# Fitting a helical minibinder to NAD(+) diphosphatase

How does a small protein grip a surface made largely of loops and rich in proline? Proline offers a nonpolar ring but has no backbone NH to donate to a hydrogen bond, and at this site on a eukaryotic NAD(+) diphosphatase it is mixed with aromatic and positively charged side chains. A binder has to make up for whatever water it displaces from that uneven surface.

The target sequence: MAQWKKTHHYCSNCGATQTPMQGGSCLQCSVCKSLSWPRQDPSIIVLVTSRDGNKALLARSHRHPPKVHTALAGFVEAGETFERAVLREAWEETGVQVDLESVKYLASQPWPFPRSTMIGFRATADHTKPMNIDHNELVDALWFSKEDNLTLPVLIPPKGVLARRLIDNWLEDAT

Our binder has 71 residues, with two helices joined by a loop. Its starting sequence: HKTIEELEKEVREFKAFIRAQYQLYKDNYPTDLPDEGRKRYERIMLKYLKQVVPWAREQIRLLKAEIKRLQ

Predicted complex (target, then binder):
Amino acid sequence: MAQWKKTHHYCSNCGATQTPMQGGSCLQCSVCKSLSWPRQDPSIIVLVTSRDGNKALLARSHRHPPKVHTALAGFVEAGETFERAVLREAWEETGVQVDLESVKYLASQPWPFPRSTMIGFRATADHTKPMNIDHNELVDALWFSKEDNLTLPVLIPPKGVLARRLIDNWLEDAT
Amino acid sequence: HKTIEELEKEVREFKAFIRAQYQLYKDNYPTDLPDEGRKRYERIMLKYLKQVVPWAREQIRLLKAEIKRLQ
């Protein structure tokens, strides 16, 4: 919201100044009376597991600190459902083919605020098929075993973020 | 086995990560929301920082200890 208000002083329809209304939740053009609302850029984050539930796909992007592996994330594209964005991000970044009917919403967070809402999913895939990692996006990606992954090769995100909530949800599954 | 140079690079990367977290807090601070909205942002984001920054500093401490052990 703050960034939207700082960058939207003038009406995109007619060029006149805009004024806040509805307690600052939208702007109205002083001339044409057009309304505008702040935009949200939806993103998905997905923890992909093996179909038997024993492995999880974790990846490190170039923006993550060393050893930190987490769920896959990306912005939703225009005209795309959240479920299709899950499939597309996994395929583009790792070559993993997510089972479409397995995509399940778990939770959301308003972070990164103010411009993005992140929607969290779980999904499954065949962990035995080879990956094709996009090294422009990722440093690496690996299947981590649930029982061996209490000794994950390095680190998972700290508590308090959606990525960790997905991982903890997976670790708490019975099988 | 990682070299001392590689470990020192990781220390720098964790330090940069910490700086990026504080910058993210500043860049997204909602200066034009009512007090309730600003207080909610502060509560959520300061709780996040209080978890992430000490965790990252511990990783730096462990890396520095490994560097000393290898020297």

Each round makes a pair of changes to the template, meaning the best design so far. All structures and outcomes here are computed, and none has been confirmed by experiment.

## Round 1: Asp32Phe and Gln59Met

It seems that Asp32Phe and Gln59Met, placed in the starting design, are unfavorable to predicted binding. Both swap a polar side chain for a greasy one, in the binder's loop and second helix respectively. Neither design can be placed reliably on the target, so contacts cannot explain the drop. The start remains the template.

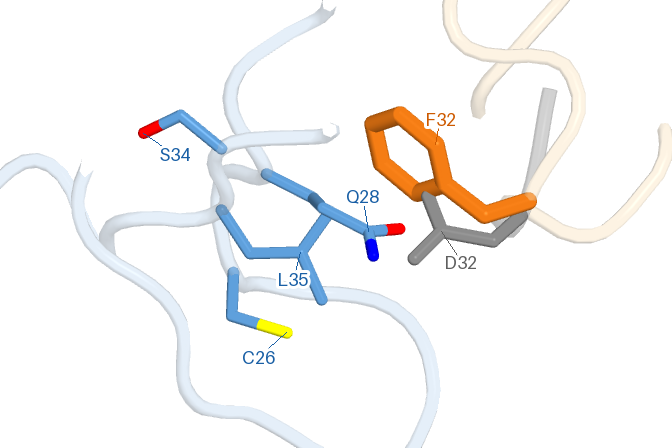
Asp32Phe, with the old binder overlaid on the new pose, showing the old side chain in gray, the new one in orange and target Cys26, Gln28, Ser34 and Leu35 in blue. Dashes in these pictures mark polar contacts in a single prediction; the discussion ignores those that don't recur across predictions.

## Round 2: Ala20Arg and Gln51Ile

Let's talk about Ala20Arg and Gln51Ile. Together they help predicted binding, and the binder now settles into a credible position. On the first helix, Arg20 hydrogen bonds to the backbone of target Arg63. On the second, Ile51 rests against target Pro158 and Gly160, which plausibly suit a compact hydrocarbon better than a polar amide. Either change could be responsible, and both enter the template.

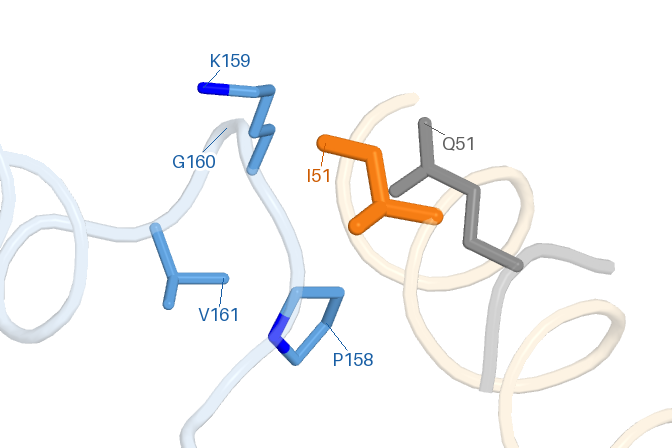
Gln51Ile beside target Pro158, Lys159, Gly160 and Val161.

## Round 3: Glu13Ile and Ile51Tyr

The way I see it, Glu13Ile with Ile51Tyr is a large loss for modelled binding. In the template, Glu13 on the first helix lies against target Pro66, while Ile51 covers target Pro158 and Gly160. The variant has no dependable placement. Tyrosine may be too bulky for the isoleucine's spot, though removing the glutamate could also matter. The template stays.

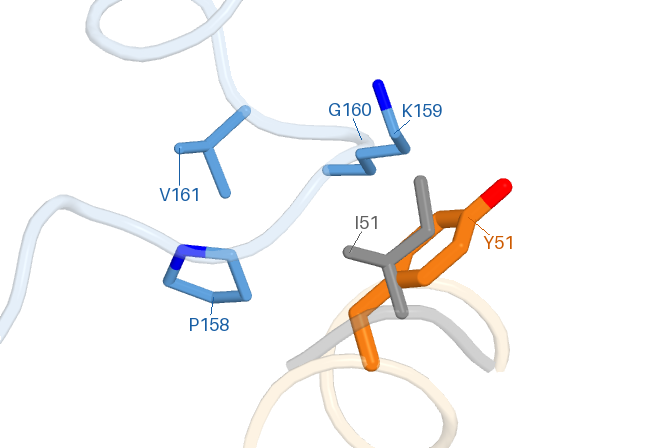
Ile51Tyr with the target loop from Pro158 to Val161.

## Round 4: Asn28Tyr and Ile51Trp

Asn28Tyr and Ile51Trp, placed in the template, seem unfavorable to predicted binding and are dropped. Asn28, late in the first helix, meets target Pro114 beforehand, but afterward the whole binder's position is uncertain. Another large aromatic at position 51 accompanies a decline, hinting at limited room near target Gly160, although neither ring is tested alone.

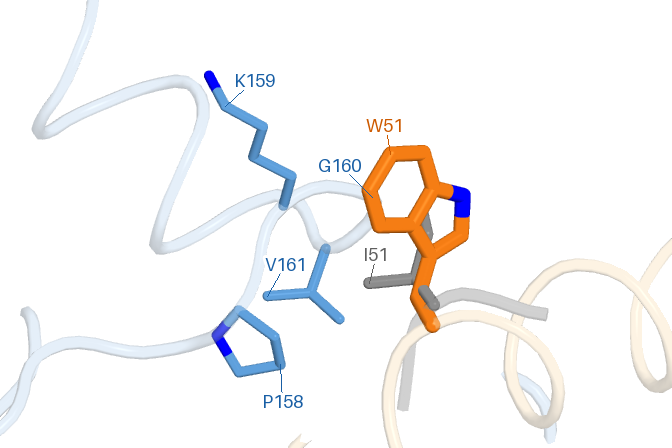
Ile51Trp with target Pro158, Lys159, Gly160 and Val161.

## Round 5: Asp32Val and Ile44Trp

Consider Asp32Val and Ile44Trp. They leave predicted binding about the same, so the template stands. In the binder's loop, Asp32 touches target Lys5, whereas Val32 touches target His9, and neighboring Leu33 picks up target Pro38. On the second helix, Trp44 keeps the isoleucine's contact with target Pro110 and adds Trp111. Extra contact does not automatically improve a design.

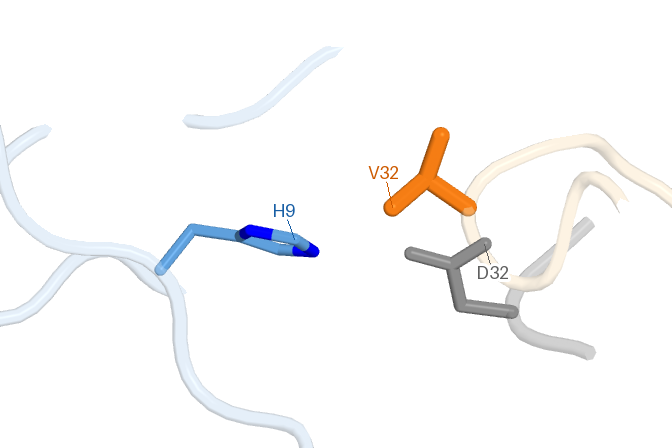
Asp32Val near target His9, with the old binder overlaid on the new pose.

## Round 6: Glu13Asp and Ile44Leu

To my eye, Glu13Asp with Ile44Leu is a non-event for computed binding. Both changes are conservative: the shorter acid still meets target Pro66, and leucine takes over from its isomer against target Pro110. Binder Leu24 gains a contact with target Phe113, without evident benefit. Neither change is kept.

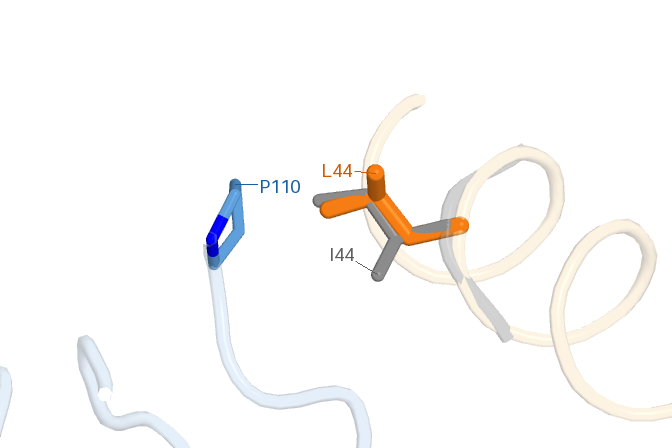
Ile44Leu near target Pro110, with the old binder overlaid on the new pose.

## Round 7: Phe14Lys and Tyr48Arg

It seems that Phe14Lys and Tyr48Arg are strongly unfavorable to predicted binding. In the template, Phe14 on the first helix covers target Pro65 and Pro66, and Tyr48 on the second lies against target Trp111 and Val161. With flexible cations replacing those rings, no convincing arrangement emerges, probably because charge is costly to bury against nonpolar surfaces. The template keeps both aromatics.

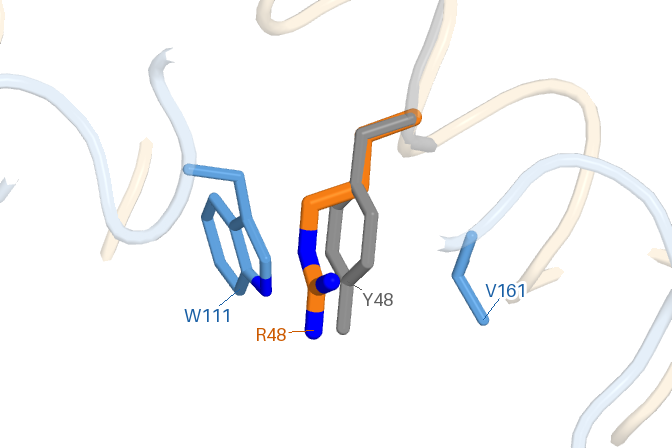
Tyr48Arg near target Trp111 and Val161, with the variant overlaid on the earlier pose.

## Round 8: Asp32Ile and Met45Tyr

Let's turn to Asp32Ile and Met45Tyr. They make little difference to modelled binding. On the second helix, Met45 touches target Trp111, while Tyr45 instead meets target Pro114 and hydrogen bonds to the backbone of Pro112. Ile32 gives up the aspartate's contact with target Lys5 and only grazes His8, His9 and Pro20, the last of which binder Pro34 now contacts. These exchanges may simply cancel, and the template is unchanged.

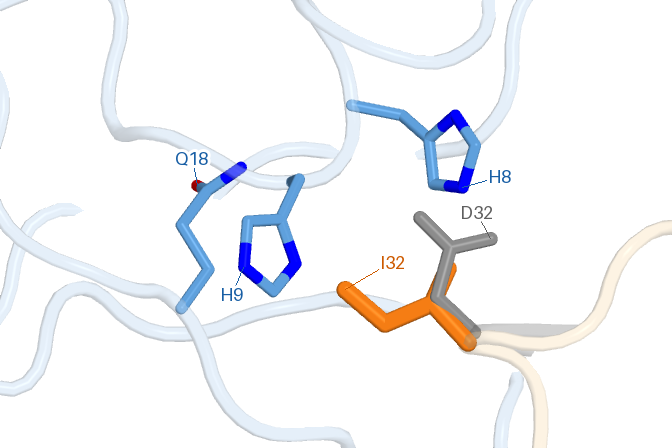
Asp32Ile near target His8, His9 and Gln18, with the old binder overlaid on the new pose.

## Round 9: Phe14Val and Trp55Val

As I read it, Phe14Val with Trp55Val is a heavy loss for predicted binding. The template's rings converge from opposite helices, Phe14 onto target Pro65 and Pro66, and Trp55 onto target Pro65, Val68 and Pro158. The variant cannot be positioned with confidence and is set aside. Valine is hydrophobic too, so this patch appears to need size or flatness as well.

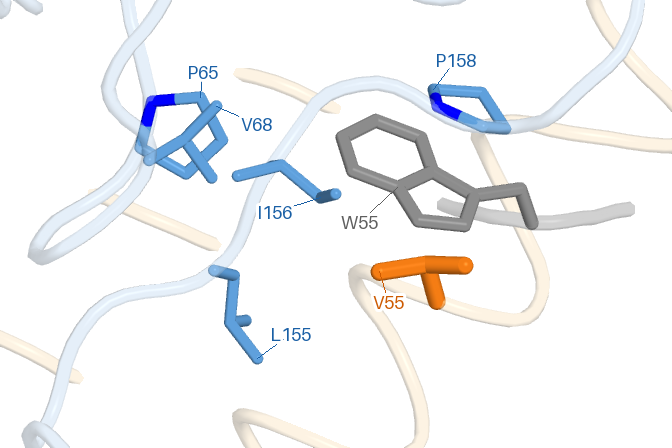
Trp55Val among target Pro65, Val68, Leu155, Ile156 and Pro158.

## Round 10: Tyr41Trp and Met45Phe

Tyr41Trp and Met45Phe, a turn apart on the second helix, appear favorable to computed binding. Tyr41 lies against target Phe113 and Pro114, whereas Trp41 presses on target Pro112 and Arg115 and hydrogen bonds to the Pro112 backbone. Position 45 moves from target Trp111 to Pro112 and Phe113.

The binder also shifts, bringing its Leu24 and Tyr48 onto target Phe113 and its Ile44 onto target Pro112. The gain may therefore come from a better fit around this whole target loop. Both changes join the template.

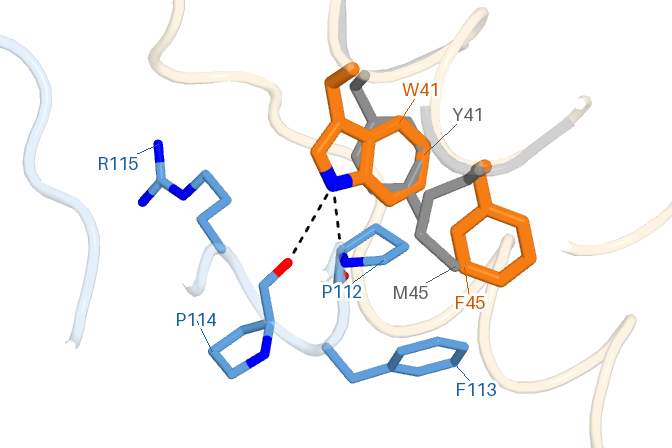
Tyr41Trp and Met45Phe with target Pro112 through Arg115, with the old binder overlaid on the new pose.

## Round 11: Lys2Asp and Ile44Met

Let's talk about Lys2Asp and Ile44Met. They don't appreciably change predicted binding. Near the binder's N terminus, Lys2 sits close to the similarly charged target Lys67. Asp2 forms a salt bridge with that lysine, as binder Glu10 now does too, while Met44 preserves the contacts with target Pro110 and Pro112. Salt bridges often earn little in competition with water, which may apply here. The template stays.

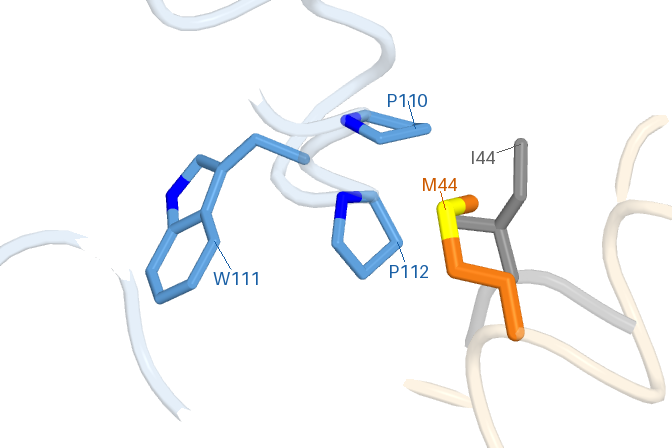
Ile44Met beside target Pro110, Trp111 and Pro112.

## Round 12: Asp32Ser and Trp41Asn

The way I see it, Asp32Ser with Trp41Asn is a loss for expected binding. Neither new residue keeps a consistent hold on the target, so Asp32's salt bridge to target Arg115 disappears along with Trp41's hydrogen bond and packing. The binder moves, and its Phe45 and Tyr48 leave target Phe113. New contacts, including a salt bridge from binder Glu13 to target Arg60, apparently fail to compensate. We keep the template.

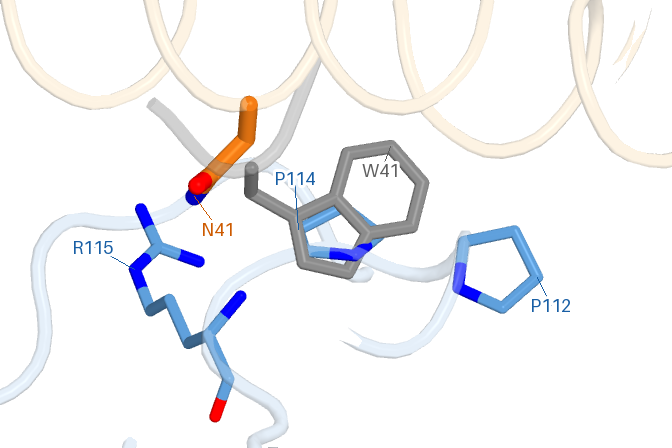
Trp41Asn with target Pro112, Pro114 and Arg115.

## Round 13: Trp41Phe and Val52Asn

It seems that Trp41Phe and Val52Asn are unfavorable to modelled binding, and neither is retained. Phe41 touches target Phe113 in place of Pro112 and Arg115, and it lacks the ring NH that lets tryptophan donate a hydrogen bond. As the binder shifts, its Ile44 and Phe45 also lose target Pro112. Position 52, on the same helix, only brushes the target near Pro158 in either form. That points toward position 41, though asparagine could also weaken the helix.

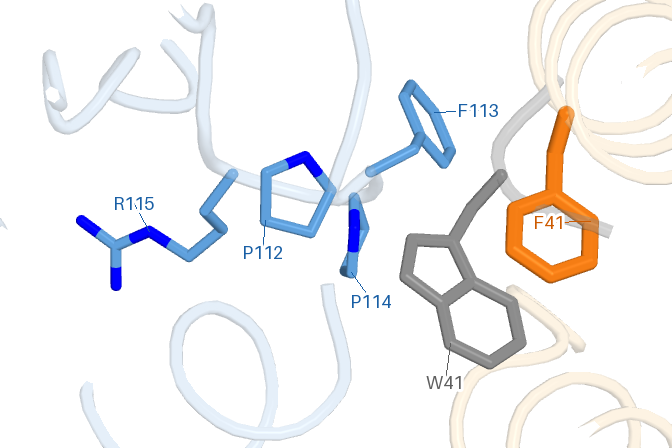
Trp41Phe beside target Pro112, Phe113, Pro114 and Arg115.

## Round 14: Lys2Glu and Phe14Trp

Now take Lys2Glu and Phe14Trp. They help predicted binding, and the variant becomes the template. Trp14 retains the phenylalanine's contacts with target Pro65 and Pro66 and extends to Val68. Glu2 turns a like-charge encounter with target Lys67 into a salt bridge, binder Glu10 joins in, and binder Asn28 reaches target Phe113. Similar charge pairing brings no clear gain in round 11, so I suspect the larger ring, but no variant isolates it.

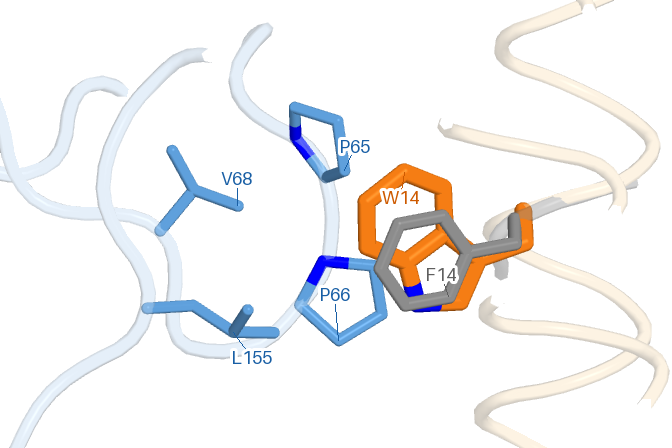
Phe14Trp among target Pro65, Pro66, Val68 and Leu155.

## Round 15: Pro30Asp and Trp55Gly

In my view, Pro30Asp with Trp55Gly is a large loss for computed binding. Glycine offers nothing to replace Trp55 against target Pro65, Val68 and Pro158, and it tends to destabilize helices. In the binder's loop, Pro30 leans on target Arg115, but Asp30 merely skims target Trp4. The binder shifts, and its Thr31 and Asp32 lose their backbone hydrogen bonds to target His9. Both changes may contribute, and both are discarded.

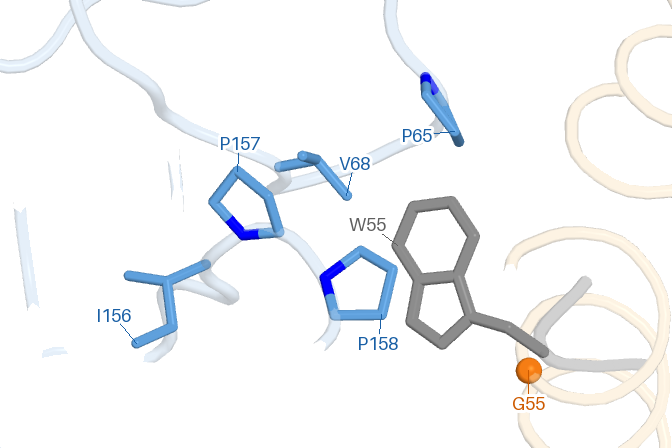
Trp55Gly with target Pro65, Val68, Ile156, Pro157 and Pro158.

## Round 16: Glu10Arg and Tyr48Asn

Glu10Arg and Tyr48Asn, placed in the template, look unfavorable to predicted binding. On the first helix, Arg10 still touches target Pro66 but puts positive charge beside target Lys67, where the glutamate made a salt bridge. Binder Glu2 loses its bridge too. The smaller Asn48 keeps target Trp111 but no longer reaches Phe113. Repulsion and reduced packing are both plausible causes, and the template stands.

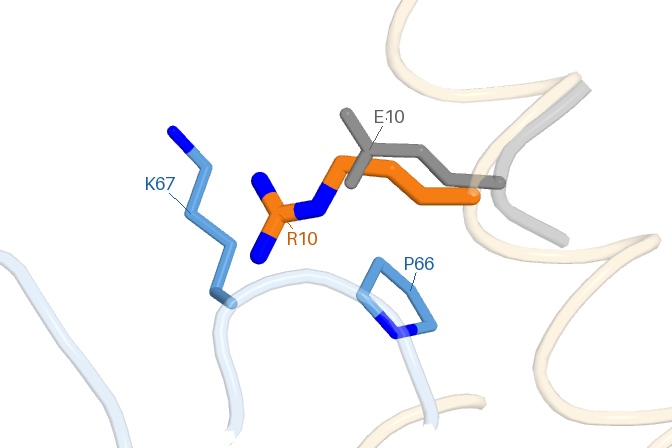
Glu10Arg beside target Pro66 and Lys67.

## Round 17: Trp14Ser and Trp41Leu

Let's look at Trp14Ser and Trp41Leu. They hurt modelled binding badly. Ser14 scarcely reaches target Pro65 and Pro66, which the tryptophan covered, and Leu41 loses the hydrogen bond to target Pro112 and only grazes Arg115. The binder moves, its loop loses the hydrogen bonds to target His9, and its Phe45 leaves target Phe113. Shrinking a large ring on each helix seems to loosen the wider interface, and neither change is kept.

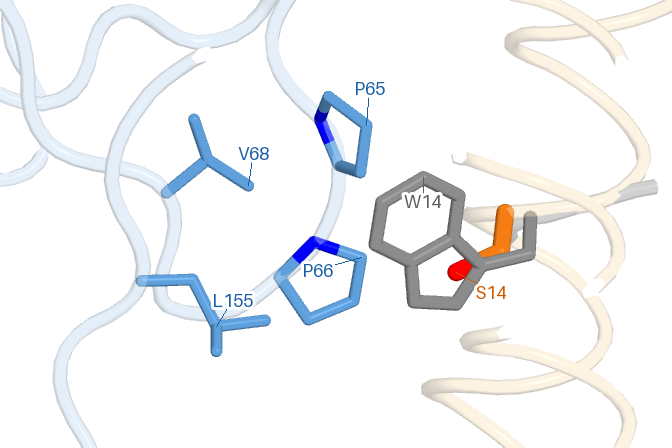
Trp14Ser among target Pro65, Pro66, Val68 and Leu155.

## The resulting design

The best design is the one from round 14, whose predicted binding is far better than the start's, with a confidently modelled interface. It carries Lys2Glu, Phe14Trp, Ala20Arg, Tyr41Trp, Met45Phe and Gln51Ile.

Its sequence: HETIEELEKEVREWKAFIRRQYQLYKDNYPTDLPDEGRKRWERIFLKYLKIVVPWAREQIRLLKAEIKRLQ

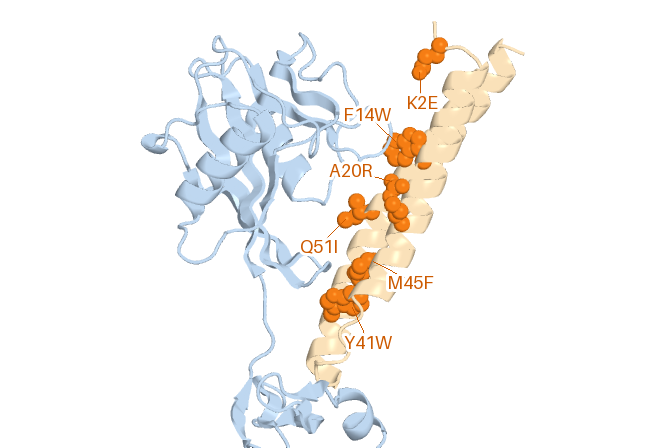
The whole final complex, with the target in pale blue, the binder in pale orange and side chains that differ from the start as orange spheres.

## What this target wants

Because changes come in pairs, preferences at single positions are inferences. Above all, the predictions favor broad aromatic rings against the target's proline-rich loops. Binder Trp14 and Trp55 share the patch around target Pro65 and Val68. Binder Trp41, Phe45 and Tyr48 cover target Trp111, Pro112, Phe113 and Arg115, with tryptophan at position 41 supplying both a wide face and a hydrogen bond to the backbone.

Around those rings, they favor a compact hydrophobe, Ile51, against target Pro158 and Gly160, and a long hydrogen bond donor, Arg20, reaching target Arg63. Acids at binder positions 2 and 10 complement target Lys67, though their benefit alone is uncertain. The binder's loop is best left able to meet target His9 and Arg115, while position 44 appears to accept various hydrophobic side chains.

The predictions discourage small or charged replacements for the aromatics, bulky rings at binder position 51, and positive charge next to target Lys67.